The target is a bacterial PEGA domain-containing protein.

Target sequence: MRIEITPKEPMHLRVRYNGKIIWDETLEPGKHDIEVEHPKTCGTAELSLVEDDDSEFPIASAEYGDCKCDGGHTA

Starting antibody Fv, with heavy (HC) and light (LC) chains each numbered sequentially: VH: DVQLKQSGSSLVQPSQSLSVTCTVSGFSLTSYLVHWVRQSPGKGLEWLGVIKRDGGAKYNAAFISRLSITKDNSKSQVFFKMNSLQARDTAIYYCARINRLEESSGALNYWGQGTSVTVSS VL: DIQVTQTPSSLSASLGGKVTITCKTSQDIFYGLAWYQHKPGKGPRLLIHYLSNLAPGIPSRFSGSGSGRDYSFSISNLEPEDIATYYCLQYVRGYTFGGGTKLEIK

Here is the predicted structure of the unmutated complex.
Amino acid sequence: MRIEITPKEPMHLRVRYNGKIIWDETLEPGKHDIEVEHPKTCGTAELSLVEDDDSEFPIASAEYGDCKCDGGHTA
Amino acid sequence: DVQLKQSGSSLVQPSQSLSVTCTVSGFSLTSYLVHWVRQSPGKGLEWLGVIKRDGGAKYNAAFISRLSITKDNSKSQVFFKMNSLQARDTAIYYCARINRLEESSGALNYWGQGTSVTVSS
Amino acid sequence: DIQVTQTPSSLSASLGGKVTITCKTSQDIFYGLAWYQHKPGKGPRLLIHYLSNLAPGIPSRFSGSGSGRDYSFSISNLEPEDIATYYCLQYVRGYTFGGGTKLEIK
């Protein structure tokens, strides 16, 4: 999953692949261009903002592999 | 071992205050937040608020005027205080923490044993 | 911010049967849904998180699904130990529980 983002303040981001954390970073302000490596299995990557109250607000998602299941979400 | 241990049950008269201490072990209050949830006969489970890493708190809007959550990191203690209790505040009060990151969502997985609070005249 | 409406508030079912409980949300919560079991004298028990992921030690007769604003939780092959109150929780924007469903087994 490729992430291009320019935070104005420190931002805690998390990528889950089929619900499992595969990447979790706090990005400093400025431009970032990040490639997040994911499993080769069929699945969905979800990028979320981790809030300061433990909630996770989804920003974007992408489907990978030949999945025959319904239910992707858009950013 | 992750554990959250709460102070014991309380009988409170109307308009009085409730204080509950949650003592944690197996993790640091600088690393994890502690949430507060109650279970009441009328409304079931309700999220009340959370104490953040920096010592600030976030509250459910319905409780913000009478709720104070603080902590002491060095003592591994979280302090829950609610003012102006009424009969509808009769409930079991819980402190809780999220799952470990490896297993995890932001869902609450570790719970204190609960503190039963009865408000009567 | 996010309102959660859980239905039904109570239901009764037979041993070995199947029940389905729903939560409707005021906005899309994607995968940020959990389901809890609560029994008198015990703390809440996490059953399902991330929409459909079973918590450790939870049998596969428990399931969760849904999308958009409509979410479902099912228990198949009902056992006497399943007598409890069940709650959904959204954790996408703050933390909001559903109103609960009391399950009785006859």
């Amino acid at each position: 999953m490729r992430i291009e983002i320019t935070p104005k303040e420190p931002m805690h981001l998390r990528v889950r692949y089929n619900g499992k954390i595969i990447w979790d970073e706090t990005l400093e302000p400025g431009k970032h261009d990040i490639e997040v490596e994911h499993p080769k299995t069929c699945g969905t990557a979800e990028l979320s903002l981790v809030e300061d109250d433990d909630s996770e607000f989804p920003i974007a998602s992408a489907e990978y592999g030949d999945c025959k299941c319904d239910g992707g979400h858009t950013a | 071992d992750v554990q959250l241990k709460q102070s014991g049950s309380s009988l409170v008269q109307p308009s009085q205050s409730l204080s509950v201490t949650c003592t944690v072990s197996g993790f640091s209050l600088t690393s994890y937040l502690v949430h507060w949830v109650r279970q009441s006969p009328g409304k079931g489970l309700e999220w009340l608020g959370v104490i953040k890493r920096d010592g600030g708190a976030k509250y459910n809007a319905a409780f913000i005027s009478r709720l104070s959550i603080t902590k002491d990191n060095s003592k591994s203690q979280v302090f829950f205080k609610m003012n102006s209790l009424q009969a509808r505040d009769t409930a079991i009060y819980y402190c809780a923490r999220i799952n470990r990151l490896e297993e995890s969502s932001g869902a609450l997985n570790y719970w204190g044993q609960g503190t039963s609070v009865t408000v009567s005249s | 911010d996010i309102q959660v409406t859980q239905t039904p508030s109570s239901l009764s079912a037979s041993l070995g049967g199947k029940v389905t409980i729903t939560c409707k949300t005021s906005q899309d919560i994607f995968y940020g849904l959990a389901w809890y079991q609560h029994k008198p004298g015990k703390g809440p028990r996490l059953l399902i998180h991330y929409l459909s992921n079973l918590a450790p030690g939870i049998p596969s007769r428990f399931s969760g699904s849904g999308s958009g604003r409509d979410y479902s939780f099912s228990i198949s092959n009902l056992e006497p130990e399943d007598i409890a109150t069940y709650y959904c929780l959204q954790y996408v924007r703050g933390y909001t529980f559903g109103g609960g469903t009391k399950l009785e087994i006859k």

All structures and binding outcomes here are computed predictions, not measurements.

## Design 1

LC Y91W and LC Y95K alter two CDR-L3 tyrosines of the starting template. LC Y91 shares a backbone hydrogen bond with target E56, while LC Y95 lies against target D54 and S55 and bonds to the D54 backbone. The modelled interaction gets weaker, so the template stays. No reliable pose emerges; losing the ring at LC 95 may contribute, but the changes cannot be separated.

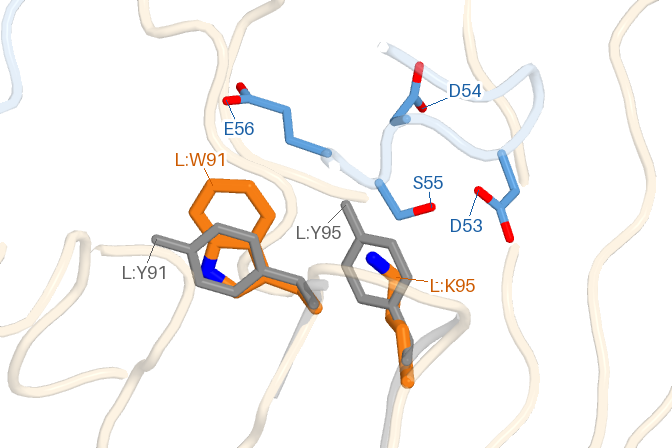
LC Y91W and Y95K near target D53, D54, S55 and E56, with old side chains gray, new ones orange and target residues blue. Only one of the repeated predictions is pictured each time, with dashes for its possible hydrogen bonds; the description keeps to bonds found in a majority of the models.

## Design 2

LC F30N and LC V92A shrink two hydrophobic residues that both touch target P58, with the valine also meeting target F57. Predicted binding is about the same, and the template is kept. The antibody sits differently, and neither new residue holds a lasting contact. The altered pose may offset the lost packing.

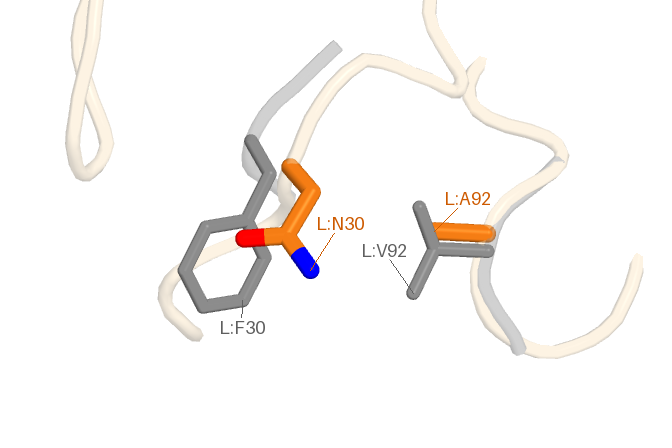
LC V92A and F30N, with the old binder superimposed on the new pose.

## Design 3

HC L33N replaces a leucine resting against target D53 and D54, and LC Y31R a tyrosine against target E46. The pair is predicted to boost binding and enters the template. HC N33 hydrogen-bonds to target D54 and the D52 backbone, while LC R31 forms a salt bridge with target E46. Elsewhere, LC N53 gains a bond to the target G19 backbone, and LC Y91 packs against target E56. Polar partners probably suit these acidic residues better than packing alone, though neither change is isolated.

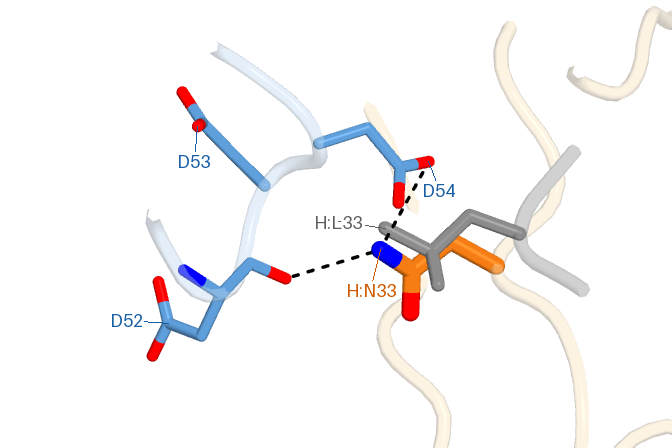
HC L33N beside target D52, D53 and D54.

## Design 4

HC S104A removes the hydroxyl from a CDR-H3 serine whose backbone bonds to target R16. This is predicted to diminish binding and is dropped. The variant cannot be placed with confidence. Alanine retains the backbone groups, so the original contact does not explain the loss.

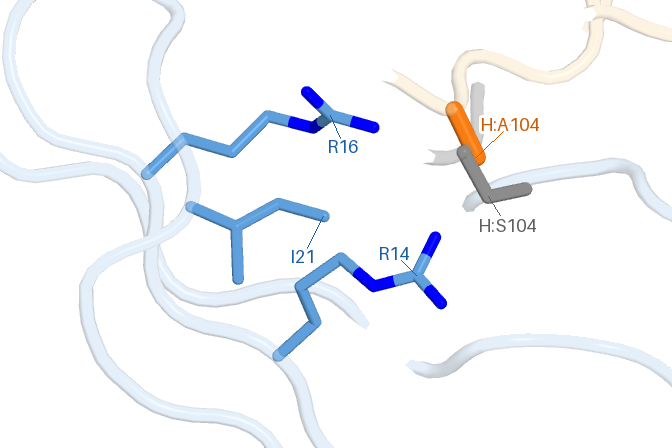
HC S104A with target R14, R16 and I21.

## Design 5

LC F30Y adds a hydroxyl to the ring touching target P58. LC Y50K replaces a CDR-L2 tyrosine that lies across target R16, G19 and E46 and hydrogen-bonds to E46. The modelled interaction gets much weaker, leaving the template as it is. The pose is uncertain. Lysine could pair with target E46, but probably cannot reproduce the ring's broad packing.

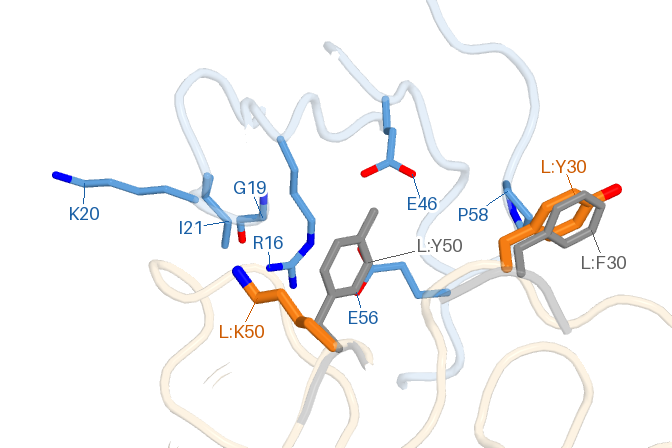
LC Y50K and F30Y overlaid on the earlier pose, near target R16, G19, E46 and P58.

## Design 6

HC N33L reverts the asparagine bonded to target D52 and D54, and HC K58Y replaces a lysine salt-bridged to target D53. Predicted binding falls, and neither change is retained. Although no dependable structure results, both changes remove polar partners from the target's acidic loop, a plausible cause.

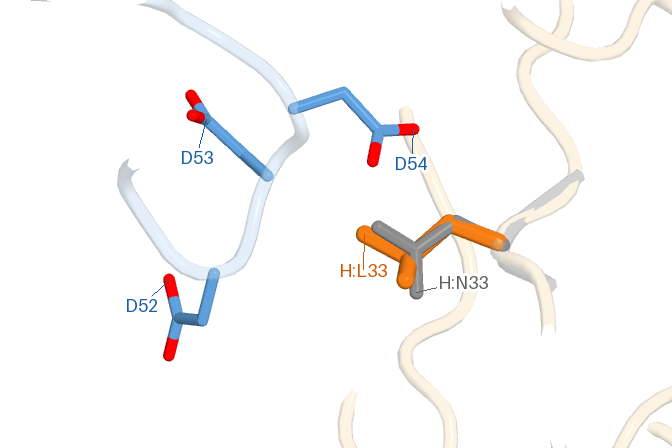
HC N33L overlaid on the earlier pose, with target D52, D53 and D54.

## Design 7

HC K52R exchanges the CDR-H2 lysine paired with target D52, while LC V92H replaces the valine against target F57. Together they are predicted to diminish binding sharply, so the template stands. The complex has no settled geometry. Arginine preserves the charge, which suggests a problem with its shape, with the larger and more polar histidine, or with both.

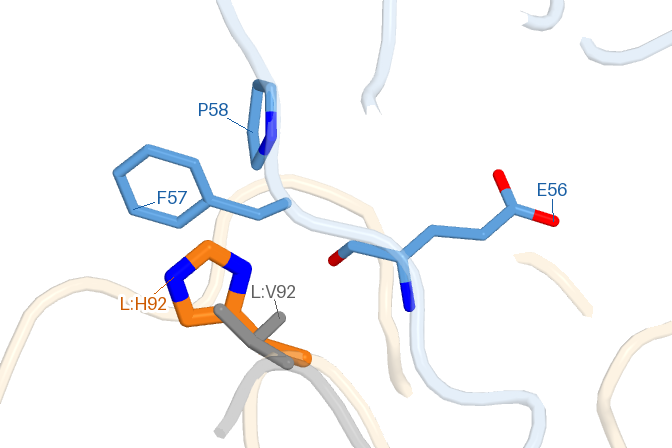
LC V92H near target E56, F57 and P58.

## Design 8

LC F30Y, at the contact with target P58, now accompanies LC Y50S, at the tyrosine covering target R16, G19 and E46. The result is a far weaker modelled interaction, and both are discarded. No trustworthy pose is found. Serine keeps a hydroxyl but probably lacks the reach and surface of tyrosine, although LC F30Y could also contribute.

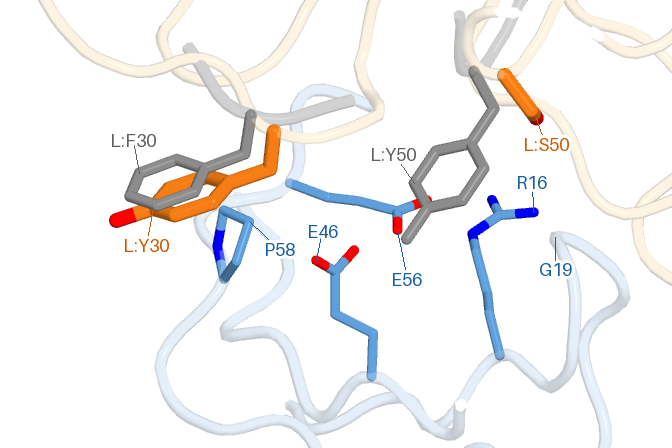
LC Y50S and F30Y among target R16, G19, E46, E56 and P58.

## Design 9

HC S105R enlarges a serine that only grazes target R14, R16 and E56, and LC Y50W enlarges the ring on target R16, G19 and E46. The modelled interaction gets weaker, and the template is unchanged. With the placement unresolved, repulsion from the target arginines and crowding by tryptophan both remain possible.

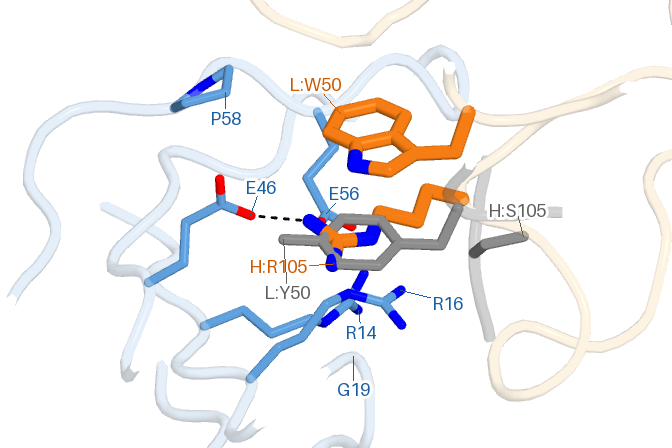
HC S105R and LC Y50W near target R14, R16, G19, E46 and E56.

## Design 10

HC S104E puts an acid at the position whose backbone bonds to target R16. It is predicted to boost binding and joins the template. HC E104 keeps that bond and adds packing and a salt bridge with target R14, while the HC G106 backbone gains a bond to target E56. The new charge pair apparently outweighs any repulsion from nearby target D24.

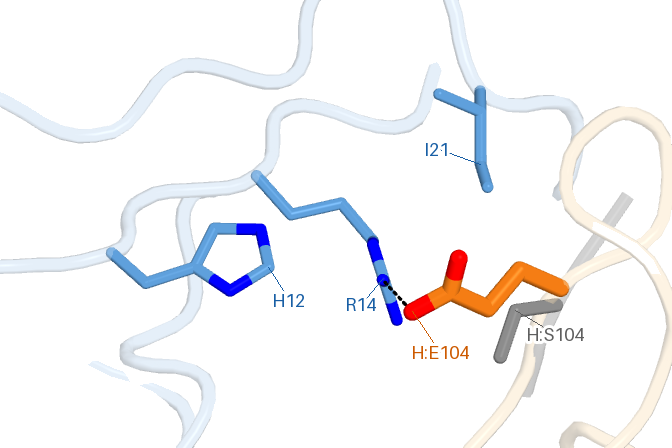
HC S104E with target H12, R14 and I21.

## Design 11

LC Y50F removes the hydroxyl from the tyrosine bonded to target E46, and LC G94A adds a methyl to a glycine that skims target D53 and S55. Computed binding drops steeply, and the pair is set aside. No clear binding mode remains. The missing hydrogen bond may be responsible, but alanine could also strain CDR-L3, since glycine permits unusual backbone angles.

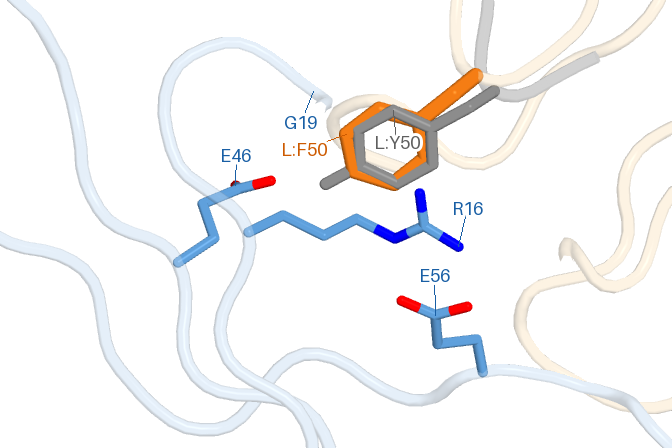
LC Y50F beside target R16, G19, E46 and E56.

## Design 12

LC Y91G removes a ring touching target E56, at a position that also bonds to it through the backbone. LC Y95S shortens the tyrosine on target D54 and S55. The modelled interaction gets much weaker, so the template stays. The pose is unreliable; lost packing and a more flexible CDR-L3 are both reasonable explanations.

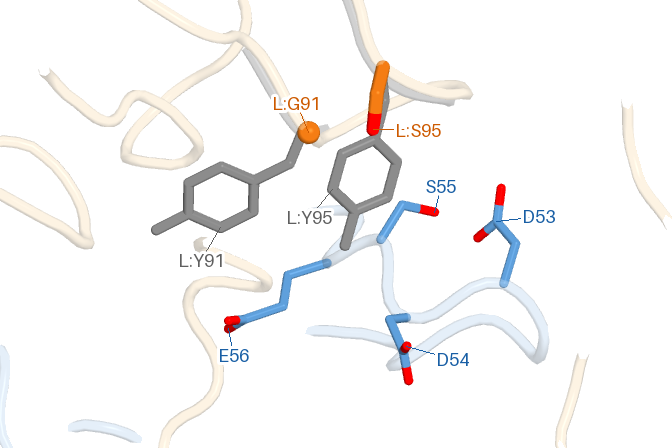
LC Y95S and Y91G overlaid on the earlier pose, with target D53, D54, S55 and E56.

## Design 13

HC H35Q replaces a histidine hydrogen-bonded to target D54, and HC K58A truncates the lysine paired with target D53. A large loss of binding is predicted, and neither is carried forward. The model offers no firm arrangement. Alanine cannot form the salt bridge, and glutamine may not reproduce the histidine's bonding geometry.

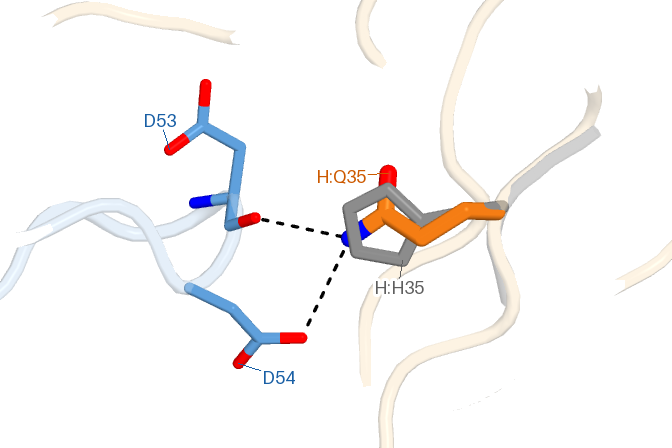
HC H35Q next to target D53 and D54.

## Design 14

HC S105Q lengthens the serine in marginal contact with target R14, R16 and E56. The change is predicted to diminish binding and is not kept. HC Q105 hydrogen-bonds to target R14 and, through its backbone, R16, but HC E104 loses its salt bridge and backbone bond to those same residues. The glutamine seems to displace its neighbor, trading a charge pair for a neutral bond.

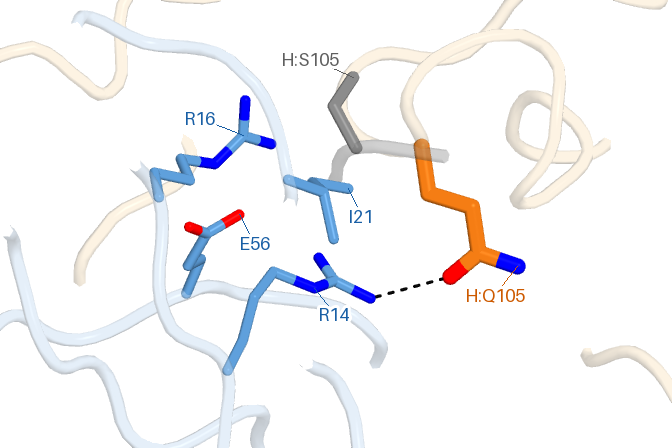
HC S105Q with target R14, R16, I21 and E56.

## Design 15

LC Y95N replaces the tyrosine that rests on target D54 and S55 and bonds to the D54 backbone. The modelled interaction gets much weaker, and the template keeps tyrosine. Although no convincing pose results, this single change isolates the position. Asparagine is probably too small to fill the ring's place, consistent with the losses in the designs carrying lysine or serine here.

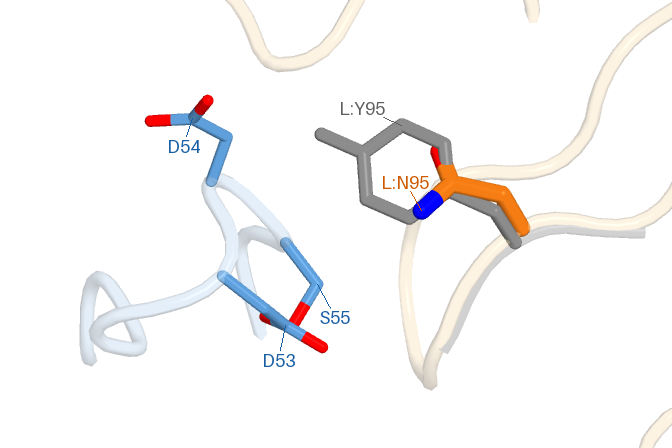
LC Y95N beside target D53, D54 and S55.

## Design 16

HC L101G removes a CDR-H3 side chain with no persistent target contact. LC Y91D replaces the tyrosine that meets target E56 through packing and a backbone bond. The modelled interaction gets stronger, making this the template. LC D91 keeps the backbone bond, and HC G101 just brushes target I21. Hydrogen bonds from HC G106 to target E56 and from LC Y95 to target D54 disappear. The contacts do not explain the gain, and neither change can take sole credit.

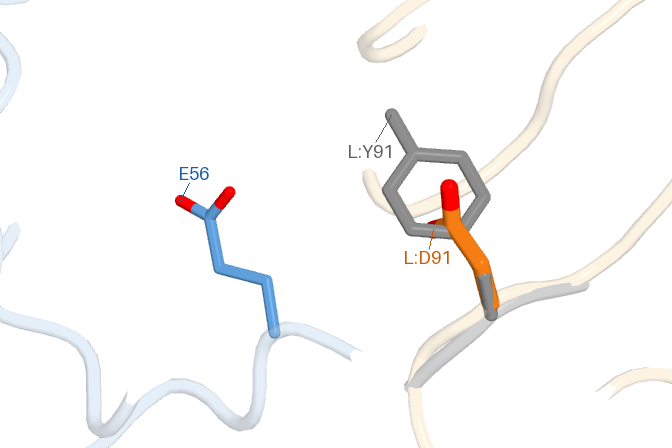
LC Y91D next to target E56.

## Design 17

LC Y50W enlarges the ring over target R16, G19 and E46, and LC V92I extends the valine on target F57. The combination is predicted to diminish binding, so the template stands. LC W50 keeps the tyrosine's contacts, including the hydrogen bond, and adds target E56; LC I92 still touches target F57. HC E103 and S105 gain backbone bonds to target I21 and R16, respectively, but HC E104 loses its hold on target R14 and R16. As in design 14, the lost salt bridge may outweigh the additions.

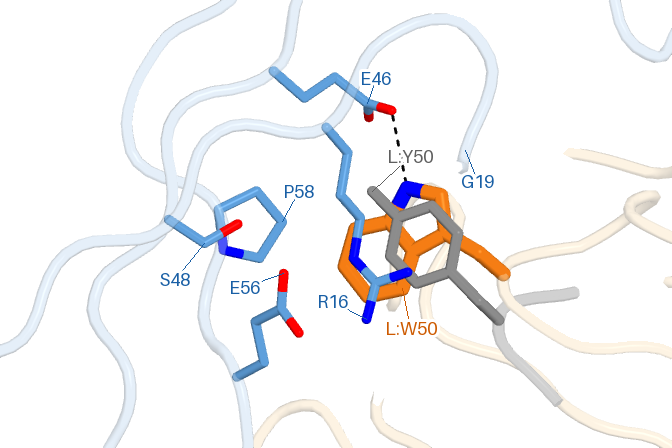
LC Y50W among target R16, G19, E46, S48, E56 and P58.

## Final design and target preferences

Design 16 is the best overall, carrying HC L33N, L101G and S104E with LC Y31R and Y91D. Its predicted binding is far stronger than that of the starting antibody, and its interface is modelled with moderate confidence.

Final sequence: VH: DVQLKQSGSSLVQPSQSLSVTCTVSGFSLTSYNVHWVRQSPGKGLEWLGVIKRDGGAKYNAAFISRLSITKDNSKSQVFFKMNSLQARDTAIYYCARINRGEEESGALNYWGQGTSVTVSS VL: DIQVTQTPSSLSASLGGKVTITCKTSQDIFRGLAWYQHKPGKGPRLLIHYLSNLAPGIPSRFSGSGSGRDYSFSISNLEPEDIATYYCLQDVRGYTFGGGTKLEIK

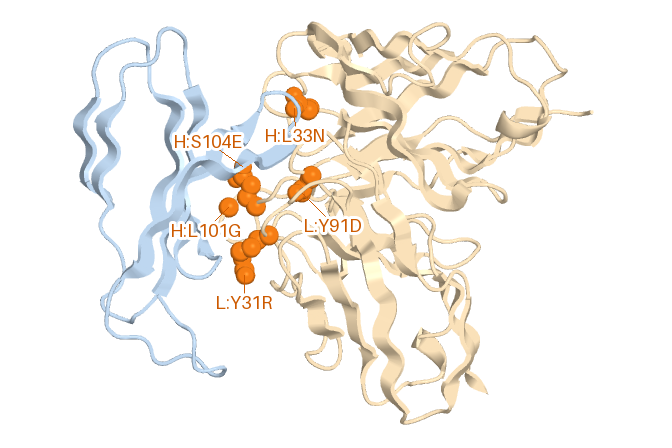
The final complex, with the target pale blue, the binder pale orange and side chains that differ from the start as orange spheres.

The predictions favor positive charges and hydrogen-bond donors around the target's acidic D52–D54 loop. HC K52, K58 and R53 pair with target D52, D53 and D54, respectively, supported by HC N33 and H35. On the target's strands, they favor complementary charges: LC R31 opposite target E46, and HC E104 opposite target R14, the only gain traced to a single change.

They also favor tyrosine at LC 95, apparently for its packing on target D54 and S55, and at LC 50, across target R16, G19 and E46, although LC 50 is never changed alone. LC 91 bonds through its backbone and need not be aromatic. LC F30 and V92 supply hydrophobic contacts to target P58 and F57, with less evidence that they are required.

The modelled losses argue against stripping polar partners from the acidic loop, replacing LC Y50 or Y95, or enlarging HC S105. Even changes that add contacts are disfavored when they separate HC E104 from target R14.